# Residue swaps in a minibinder for a nuclear transport factor 2 family protein

The target is a nuclear transport factor 2 family protein from Actinomycetes.

Target sequence: MDDLQRLVIEQACRQLMARYCLHLDHLELDEFAGLWAPDGVYKPAASPERIVGRPAILEWAHAYPKNRFGRHLSANEVVDVVDAEHATGSSYAVVFREPDPRPGILSSRVTPRSVAEYRDEFRLTEGGWRFASRVYRINFLEAGEPNRPAPSF

Starting binder: MTEEQRQRLRRVAIIIAMMKGLTREEAEELVRELFEEYGDATDDFSEFRRIIFEKLKAAVREHHEKNGTIPIAFP

Backbone model:
């Protein structure tokens, strides 16, 4: 695999990581679910269970709270290209959340609600690169909300 | 509301419960009980969905309290 092919794959995968944040934040939920392969997996590391397939991921996305204002900032993105059709990745997301948004009013909540970590597997599909798997854990969370620890992925 | 709508909502509720930390078996049982109790609360799907999500949130919280477990936050 030449350096240009590797760079193109890395960038395609990095786009998926960034678009995850963008589409969820702006409630573009069909686009959000479309970031996964048709049989793709979305899973909290702390859960014994996982969500399999775009239809199920879309259903989860529709249940995501919509009466709040959030911004996920993808950071420290690392993509490791395995071959022409497979890659792995890791990243953080720093999340700001205003639980009571008001039109035209700037939120004063300038400390993060959470910091999450992701471990990703990417696969080349007929429609391009997609998440084969995205597993997350939350390592930092604003006080007052309980969260099950996940010491490993 | 249609039976298709009801079954889709049932699946969504199970997904939510699992993502909040229940096993599939626990989620299925909890949601089954919820639909038995509230399944005929209204004929309007939008109102039914609101009721089910409200009751699901309370039931998941109660589950964790009873079992001494910690729920999983949404990312």
């Amino acid at each position: 695999m030449d350096d240009l092919q590797r760079l193109v794959i890395e960038q395609a995968c990095r786009q998926l990581m960034a678009r995850y944040c963008l589409h969820l934040d702006h409630l573009e939920l069909d686009e959000f679910a479309g970031l996964w392969a048709p049989d793709g997996v979305y899973k909290p590391a702390a859960s014994p269970e996982r969500i399999v397939g775009r239809p199920a991921i879309l259903e989860w996305a529709h249940a995501y709270p919509k009466n709040r204002f959030g911004r996920h900032l993808s950071a420290n993105e690392v993509v490791d290209v395995v071959d022409a059709e497979h890659a792995t990745g890791s990243s953080y997301a720093v999340v700001f959340r205003e639980p009571d948004p008001r039109p035209g009013i700037l939120s004063s909540r300038v400390t993060p609600r959470s910091v999450a970590e992701y471990r990703d597997e990417f696969r080349l599909t007929e429609g391009g690169w997609r998440f084969a798997s995205r597993v997350y854990r939350i390592n930092f969370l604003e006080a007052g909300e309980p969260n099950r620890p996940a010491p490993s992925f | 509301m249609t039976e298709e709508q009801r079954q889709r909502l049932r699946r969504v509720a199970i997904i939510i419960a699992m993502m909040k930390g229940l096993t599939r078996e626990e989620a299925e049982e909890l949601v089954r009980e919820l639909f038995e109790e509230y399944g005929d609360a209204t004929d309007d799907f939008s109102e039914f969905r609101r009721i089910i999500f409200e009751k699901l949130k309370a039931a998941v919280r109660e589950h964790h309290e009873k079992n001494g477990t910690i729920p999983i936050a949404f990312p």

Every structure and outcome here is computed rather than measured, with effects judged by comparing predicted interfaces.

## The binder's tail and the end of helix 1

How does p.Met18Ile + p.Ile70Thr + p.Pro75Asp compare with the starting binder, our first reference (the best design so far)?

Prediction: It ranks far worse, and the model cannot place it reliably. In the reference, Met18 of helix 1 meets target Ser47 and Glu49. In the C-terminal tail, Ile70 lies along target Pro146 to Arg148, and Pro75 rests against target Trp60 and Tyr136. Any of these swaps could be responsible.

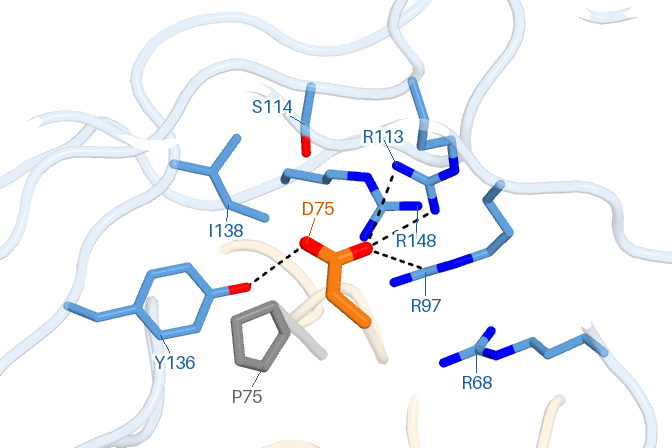
Binder swap p.Pro75Asp near target Arg97, Arg113 and Tyr136, with the old side chain gray, the new one orange and target residues blue. Only one of the repeated predictions is pictured each time, with dashes for its possible hydrogen bonds; the text goes by what most predictions agree on, which may be fewer bonds.

What does p.Thr23Val do in the loop after helix 1?

Prediction: Predicted binding is much weaker, with no dependable pose. Thr23 only grazes target Pro48 and Glu49, so its contacts do not explain the drop. Valine is similar in shape but lacks the hydroxyl, which may help organize this turn.

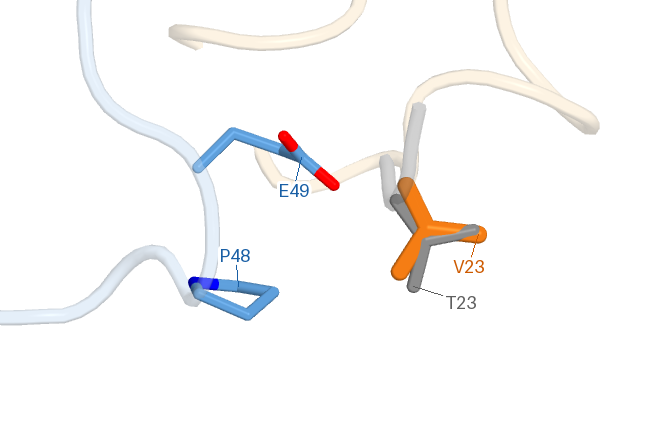
Binder swap p.Thr23Val beside target Pro48 and Glu49.

How does p.Ile15Phe + p.Pro75Asp fare?

Prediction: It underperforms badly in silico, and its placement is uncertain. Ile15 of helix 1 sits against target Ile51, Ala56 and Trp60, so both swaps alter hydrophobic contacts. Aspartate at 75 is shared with the first design, which makes it a suspect without isolating it.

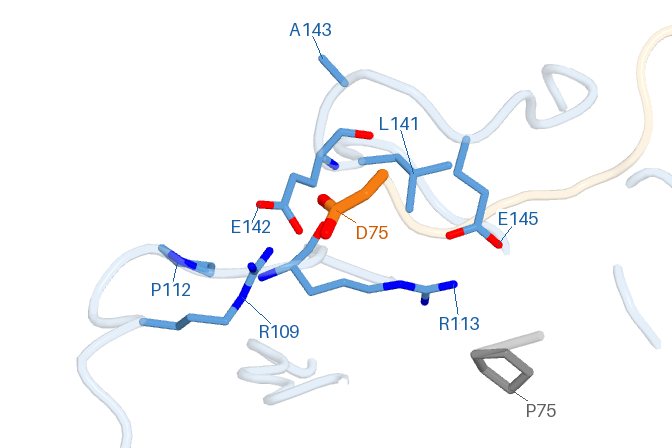
Binder swap p.Pro75Asp, overlaid on the reference pose, near target Arg109, Arg113 and Leu141.

## Helices 1 and 3

What happens with p.Ile15Phe + p.Phe53Tyr + p.Phe74Met?

Prediction: This design outperforms the reference in silico and takes its place, carrying all three swaps forward. Phe15 keeps target Ile51 and Trp60, leaves Ala56, and reaches Pro44, Glu49 and Arg50. In helix 3, Phe53 has no lasting contact, whereas Tyr53, with its added hydroxyl, hydrogen-bonds to target Glu59 and lies against His62 and Ala63. Met74 keeps target Tyr64 but trades Pro65 and Arg113 for Trp60 and Ala63.

The binder also shifts, bringing its Arg8 onto target Pro55 and Ala56, while its Met18 loses a hydrogen bond to target Ser47. No single swap can claim the gain.

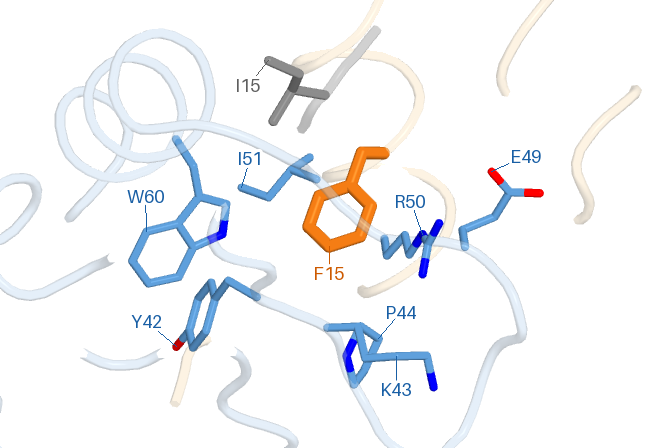
Binder swap p.Ile15Phe among target Pro44, Glu49, Arg50, Ile51 and Trp60.

What is the effect of p.Ile16Gln in helix 1?

Prediction: The design is far less likely to bind, by the model, and finds no convincing pose. Ile16 leans on target Trp60. A flexible polar amide is probably a poor substitute for a branched hydrocarbon against that part of the ring.

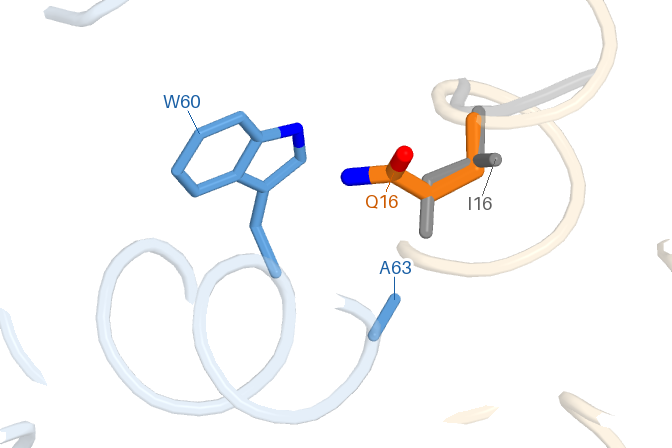
Binder swap p.Ile16Gln, overlaid on the reference pose, near target Trp60 and Ala63.

And p.Met19Arg, one helical turn along?

Prediction: It ranks much worse, with no reliable placement. Met19 nestles among target Pro44, Trp60 and Tyr136. Arginine is longer and charged, and this largely aromatic site may have neither room for it nor a partner for its charge.

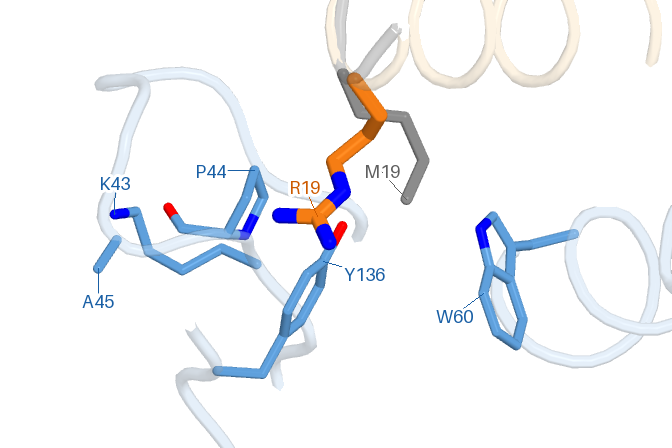
Binder swap p.Met19Arg, overlaid on the reference pose, near target Pro44, Trp60 and Tyr136.

Where does p.Phe15Ile + p.Tyr53Phe + p.Ile72Leu rank?

Prediction: It ranks worse than the reference. Ile15 returns to target Ala56 but gives up Pro44, Glu49 and Arg50. Phe53 loses the hydrogen bonds to target Glu59 and only brushes Ala63, while Leu72 moves from target Arg148 to Ala46 and Ser47. The pose shifts and binder Arg8 loses its contacts. A new salt bridge from binder Arg11 to target Glu59 apparently does not compensate.

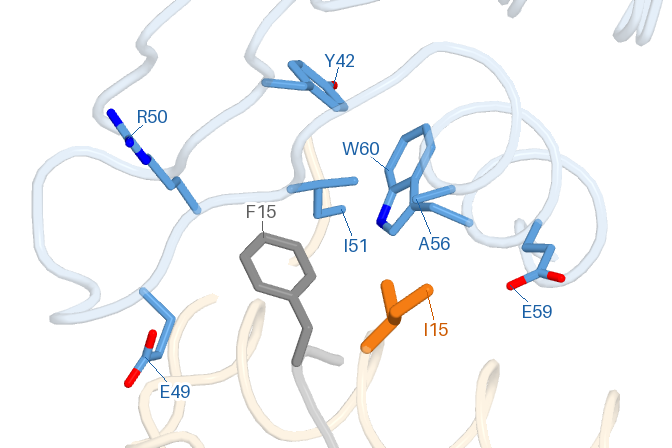
Binder swap p.Phe15Ile near target Ile51, Ala56 and Trp60.

What about p.Phe15Ile + p.Tyr53Asp?

Prediction: Predicted binding is weaker. Ile15 again covers target Ile51, Ala56 and Trp60, now with Glu59. Asp53 makes no sustained contact, as might be expected of a short acid near target Glu59. The pose shifts, and binder Arg8 again lets go. This design and the last support Phe15 and Tyr53 as a pair, without separating their contributions.

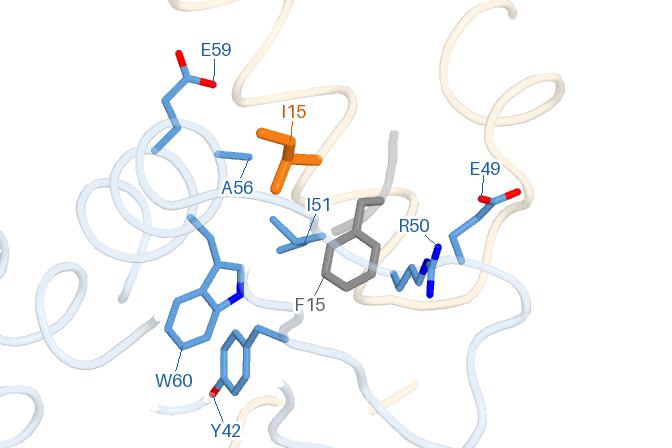
Binder swap p.Phe15Ile beside target Ile51, Ala56, Glu59 and Trp60.

## Around target Trp60 and Tyr136

What does p.Pro75Asp do on its own?

Prediction: It underperforms by a wide margin in silico, with no trustworthy pose. Pro75 sets its ring against target Trp60 and Tyr136, and its backbone hydrogen-bonds to Tyr64. Aspartate removes the ring and adds a negative charge beside the chain's terminal carboxylate, which probably suits this aromatic site poorly. This swap may account for the earlier losses in designs that contain it.

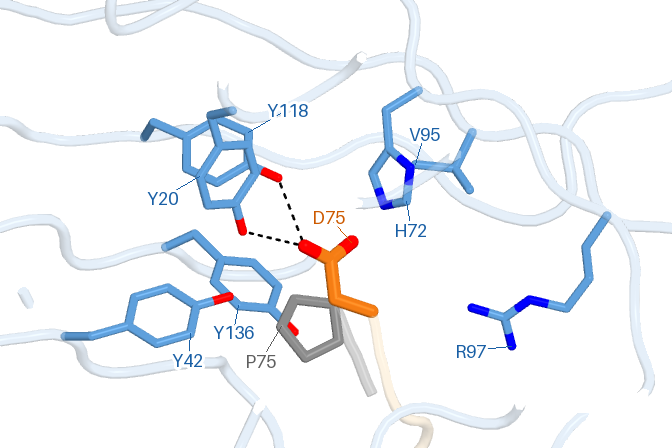
Binder swap p.Pro75Asp near target Tyr20, His72, Arg97 and Tyr136.

How does helix 1 respond to p.Met19Gln?

Prediction: The design is more likely to bind, by the model, and becomes the reference. Where Met19 only makes packing contacts, Gln19 hydrogen-bonds to target Trp60 and Tyr136 and still lies against Tyr136, though it leaves Pro44. Tryptophan's ring NH and tyrosine's hydroxyl offer polar partners within an aromatic site. Glutamine, neutral and close to methionine in size, seems able to use them where the larger, charged arginine does not fit.

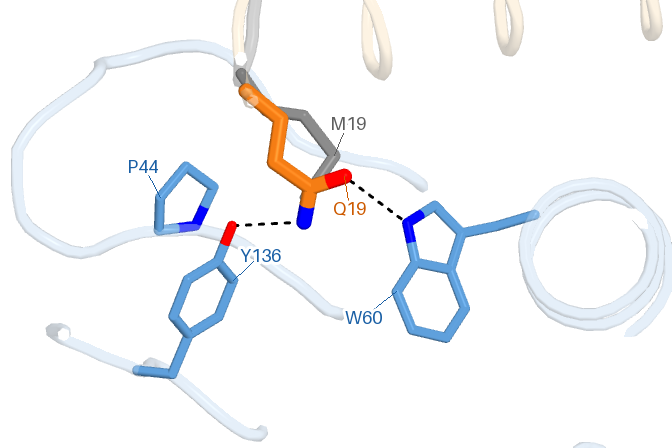
Binder swap p.Met19Gln with target Pro44, Trp60 and Tyr136.

What comes of p.Leu9Val + p.Ala73Pro, in helix 1 and the tail?

Prediction: Predicted binding is stronger, and both swaps enter the reference. Val9 touches target Glu59 just as Leu9 does. Ala73 hardly reaches the target, whereas Pro73 settles onto its strand residues Ile138 and Leu141. Nearby, binder Tyr53 exchanges its hydrogen bond to target Glu59's backbone for packing on that residue. Proline's hydrophobic ring and stiffer backbone plausibly help, but neither swap is tested alone.

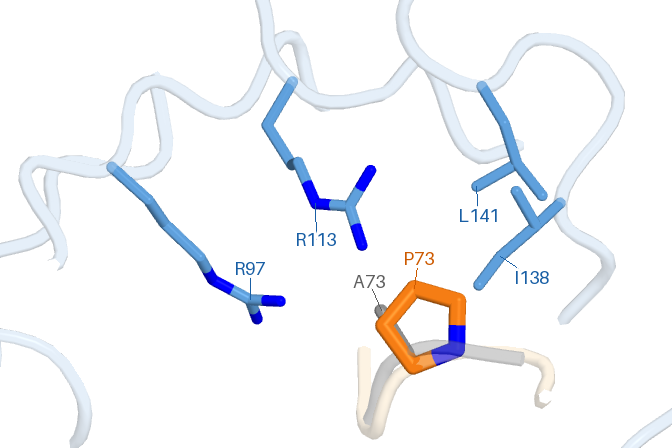
Binder swap p.Ala73Pro near target Arg113, Ile138 and Leu141.

## Around target Glu49 and Glu59, and along the tail

How does p.Arg24Leu + p.Phe45Tyr + p.Tyr53Val compare?

Prediction: It ranks far worse, and the model settles on no pose. Arg24 of helix 2 forms a salt bridge with target Glu49, and Tyr53 hydrogen-bonds to target Glu59. Leucine and valine can do neither. Phe45 of helix 3 merely skims target Glu59. The lost polar pairings are a likely cause, though the swaps cannot be separated.

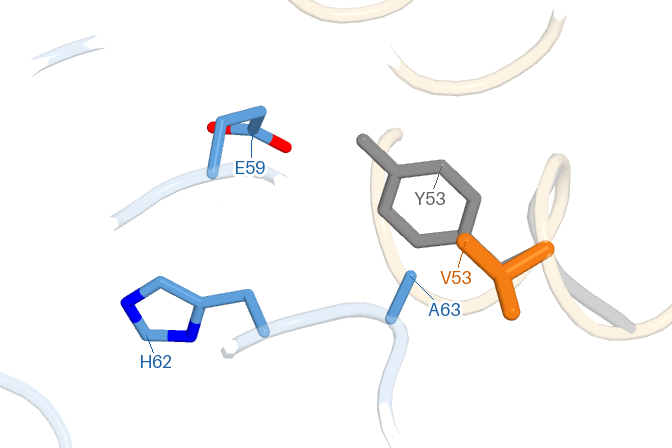
Binder swap p.Tyr53Val, overlaid on the reference pose, near target Glu59, His62 and Ala63.

What does p.Pro75Asp do now that the reference carries Gln19, Val9 and Pro73?

Prediction: Predicted binding is again much weaker, with no credible placement. Pro75 still meets target Trp60, Tyr136 and Tyr64 in the reference, and the gains elsewhere do not appear to cover for its replacement.

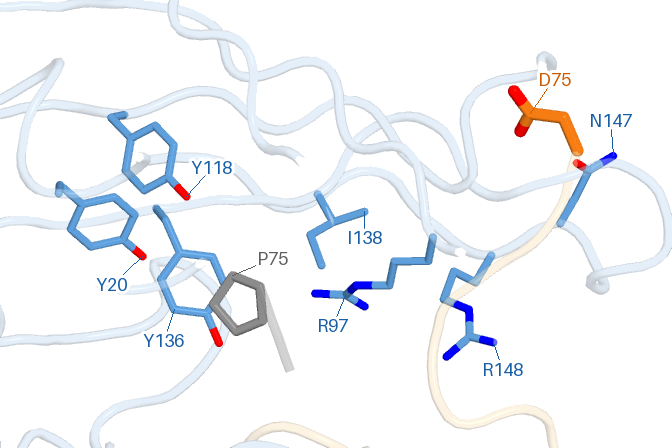
Binder swap p.Pro75Asp, overlaid on the reference pose, near target Arg97, Tyr136 and Arg148.

What follows from p.Arg8Ser, early in helix 1?

Prediction: The design underperforms heavily in silico. Arg8 stretches across target Pro55, Ala56 and Glu59, while Ser8 holds no regular contact. The binder shifts, and its Val9 and Tyr53 no longer pack against target Glu59. The long arginine side chain seems to steady this whole edge of the interface.

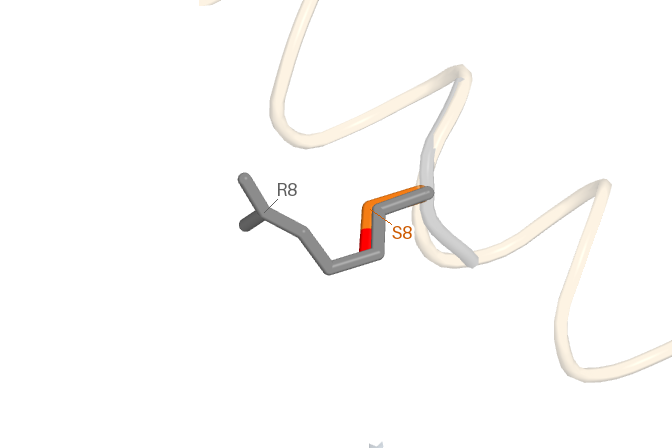
Binder swap p.Arg8Ser, with the old binder overlaid on the new pose and no target residue near enough to draw.

How does the model treat p.Arg49Glu + p.Pro75Leu?

Prediction: It is much less likely to bind, by the model, and its position is unresolved. Binder Arg49 in helix 3 forms a salt bridge with target Glu59 and touches His62, so glutamate could turn attraction into repulsion. Leucine at 75 stays hydrophobic but lacks proline's compact ring. Either swap, or both, may be at fault.

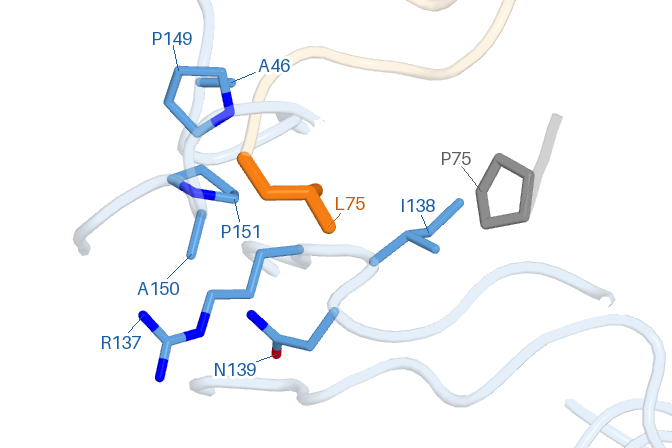
Binder swap p.Pro75Leu, overlaid on the reference pose, near target Ala46, Ile138 and Pro149.

What changes with p.Val12Ile + p.Ile70Thr + p.Ile72Leu?

Prediction: It ranks about level, so the reference stays. In helix 1, Ile12 adds target Ile51 and Ala56 to valine's contacts with Glu59 and Trp60, while binder Arg8 loses target Ala56. The two tail isoleucines scarcely touch the target. Their replacements do: Thr70 meets target Pro146 and hydrogen-bonds through backbone to Arg148, and Leu72 rests on Arg148. Extra contacts need not improve a prediction.

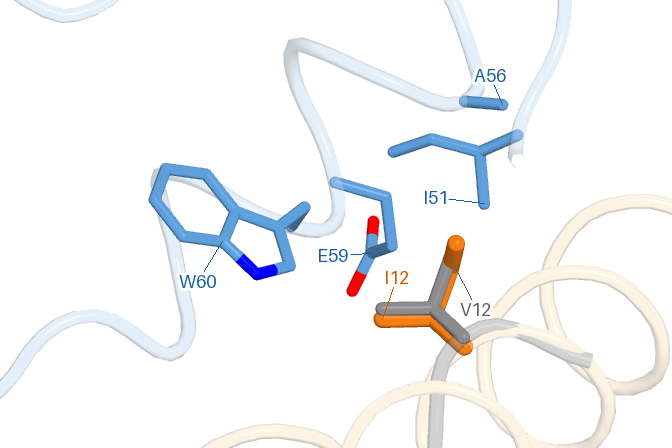
Binder swap p.Val12Ile near target Ile51, Ala56, Glu59 and Trp60.

What does p.Arg8Glu do?

Prediction: It ranks far worse, with no well-defined pose. Glutamate is shorter than arginine and would bring a negative charge near target Glu59. Since neutral serine also fares poorly, repulsion is unlikely to be the whole explanation. Arginine's reach across target Pro55 and Ala56 probably matters too.

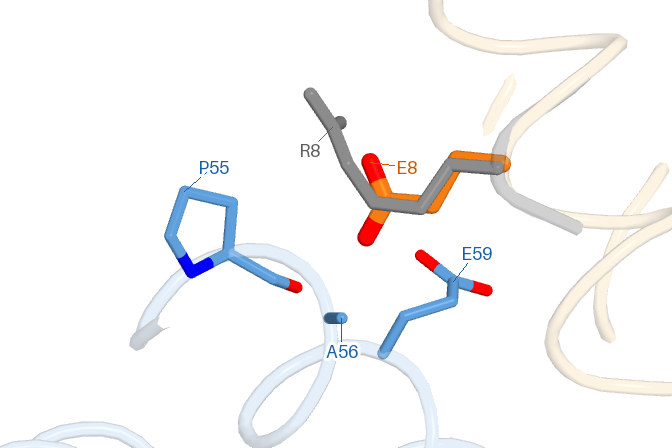
Binder swap p.Arg8Glu, overlaid on the reference pose, near target Pro55, Ala56 and Glu59.

How does p.Ile70Thr + p.Ile72Leu fare?

Prediction: Predicted binding is essentially unchanged, and neither swap is kept. Thr70 again makes a backbone hydrogen bond with target Arg148, and Leu72 lies against that residue. These positions appear tolerant of such swaps. The similar result with and without Ile12 suggests that it, too, makes little difference.

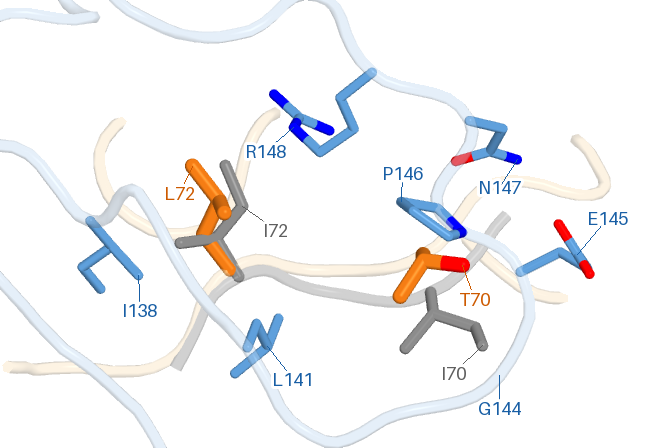
Binder swaps p.Ile70Thr + p.Ile72Leu near target Ile138, Pro146 and Arg148.

## What the target wants from a binder

The best design overall carries p.Leu9Val + p.Ile15Phe + p.Met19Gln + p.Phe53Tyr + p.Ala73Pro + p.Phe74Met. It ranks far better than the starting binder, and the model is confident of its interface.

Final binder: MTEEQRQRVRRVAIFIAMQKGLTREEAEELVRELFEEYGDATDDFSEFRRIIYEKLKAAVREHHEKNGTIPIPMP

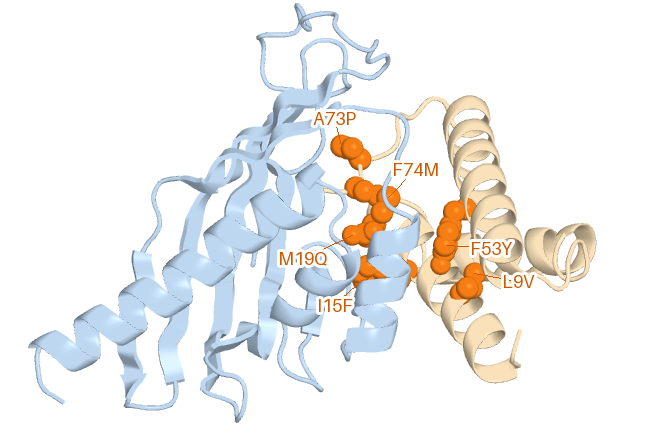
The whole final complex, with the target pale blue, the binder pale orange and side chains that differ from the start as orange spheres.

The predictions favor surrounding target Trp60 with hydrophobic side chains: binder Val12, Phe15, Ile16, Met74 and Pro75. At binder position 19 they favor a neutral amide that hydrogen-bonds to target Trp60 and Tyr136. They also favor proline at 73, against target Ile138 and Leu141, although Pro73, Phe15 and Met74 are supported only in combination with other swaps.

At the target's acidic residues, the predictions favor long, basic or hydrogen-bonding partners. Binder Arg8, Arg49 and Tyr53 gather around target Glu59, and binder Arg24 pairs with target Glu49. Of these, only Arg8 is tested alone.

The binder swaps to avoid, by the model, are serine or glutamate at 8, glutamine at 16, arginine at 19, valine at 23 and aspartate at 75. Binder positions 12, 70 and 72 accept the modest changes tried, with no predicted gain.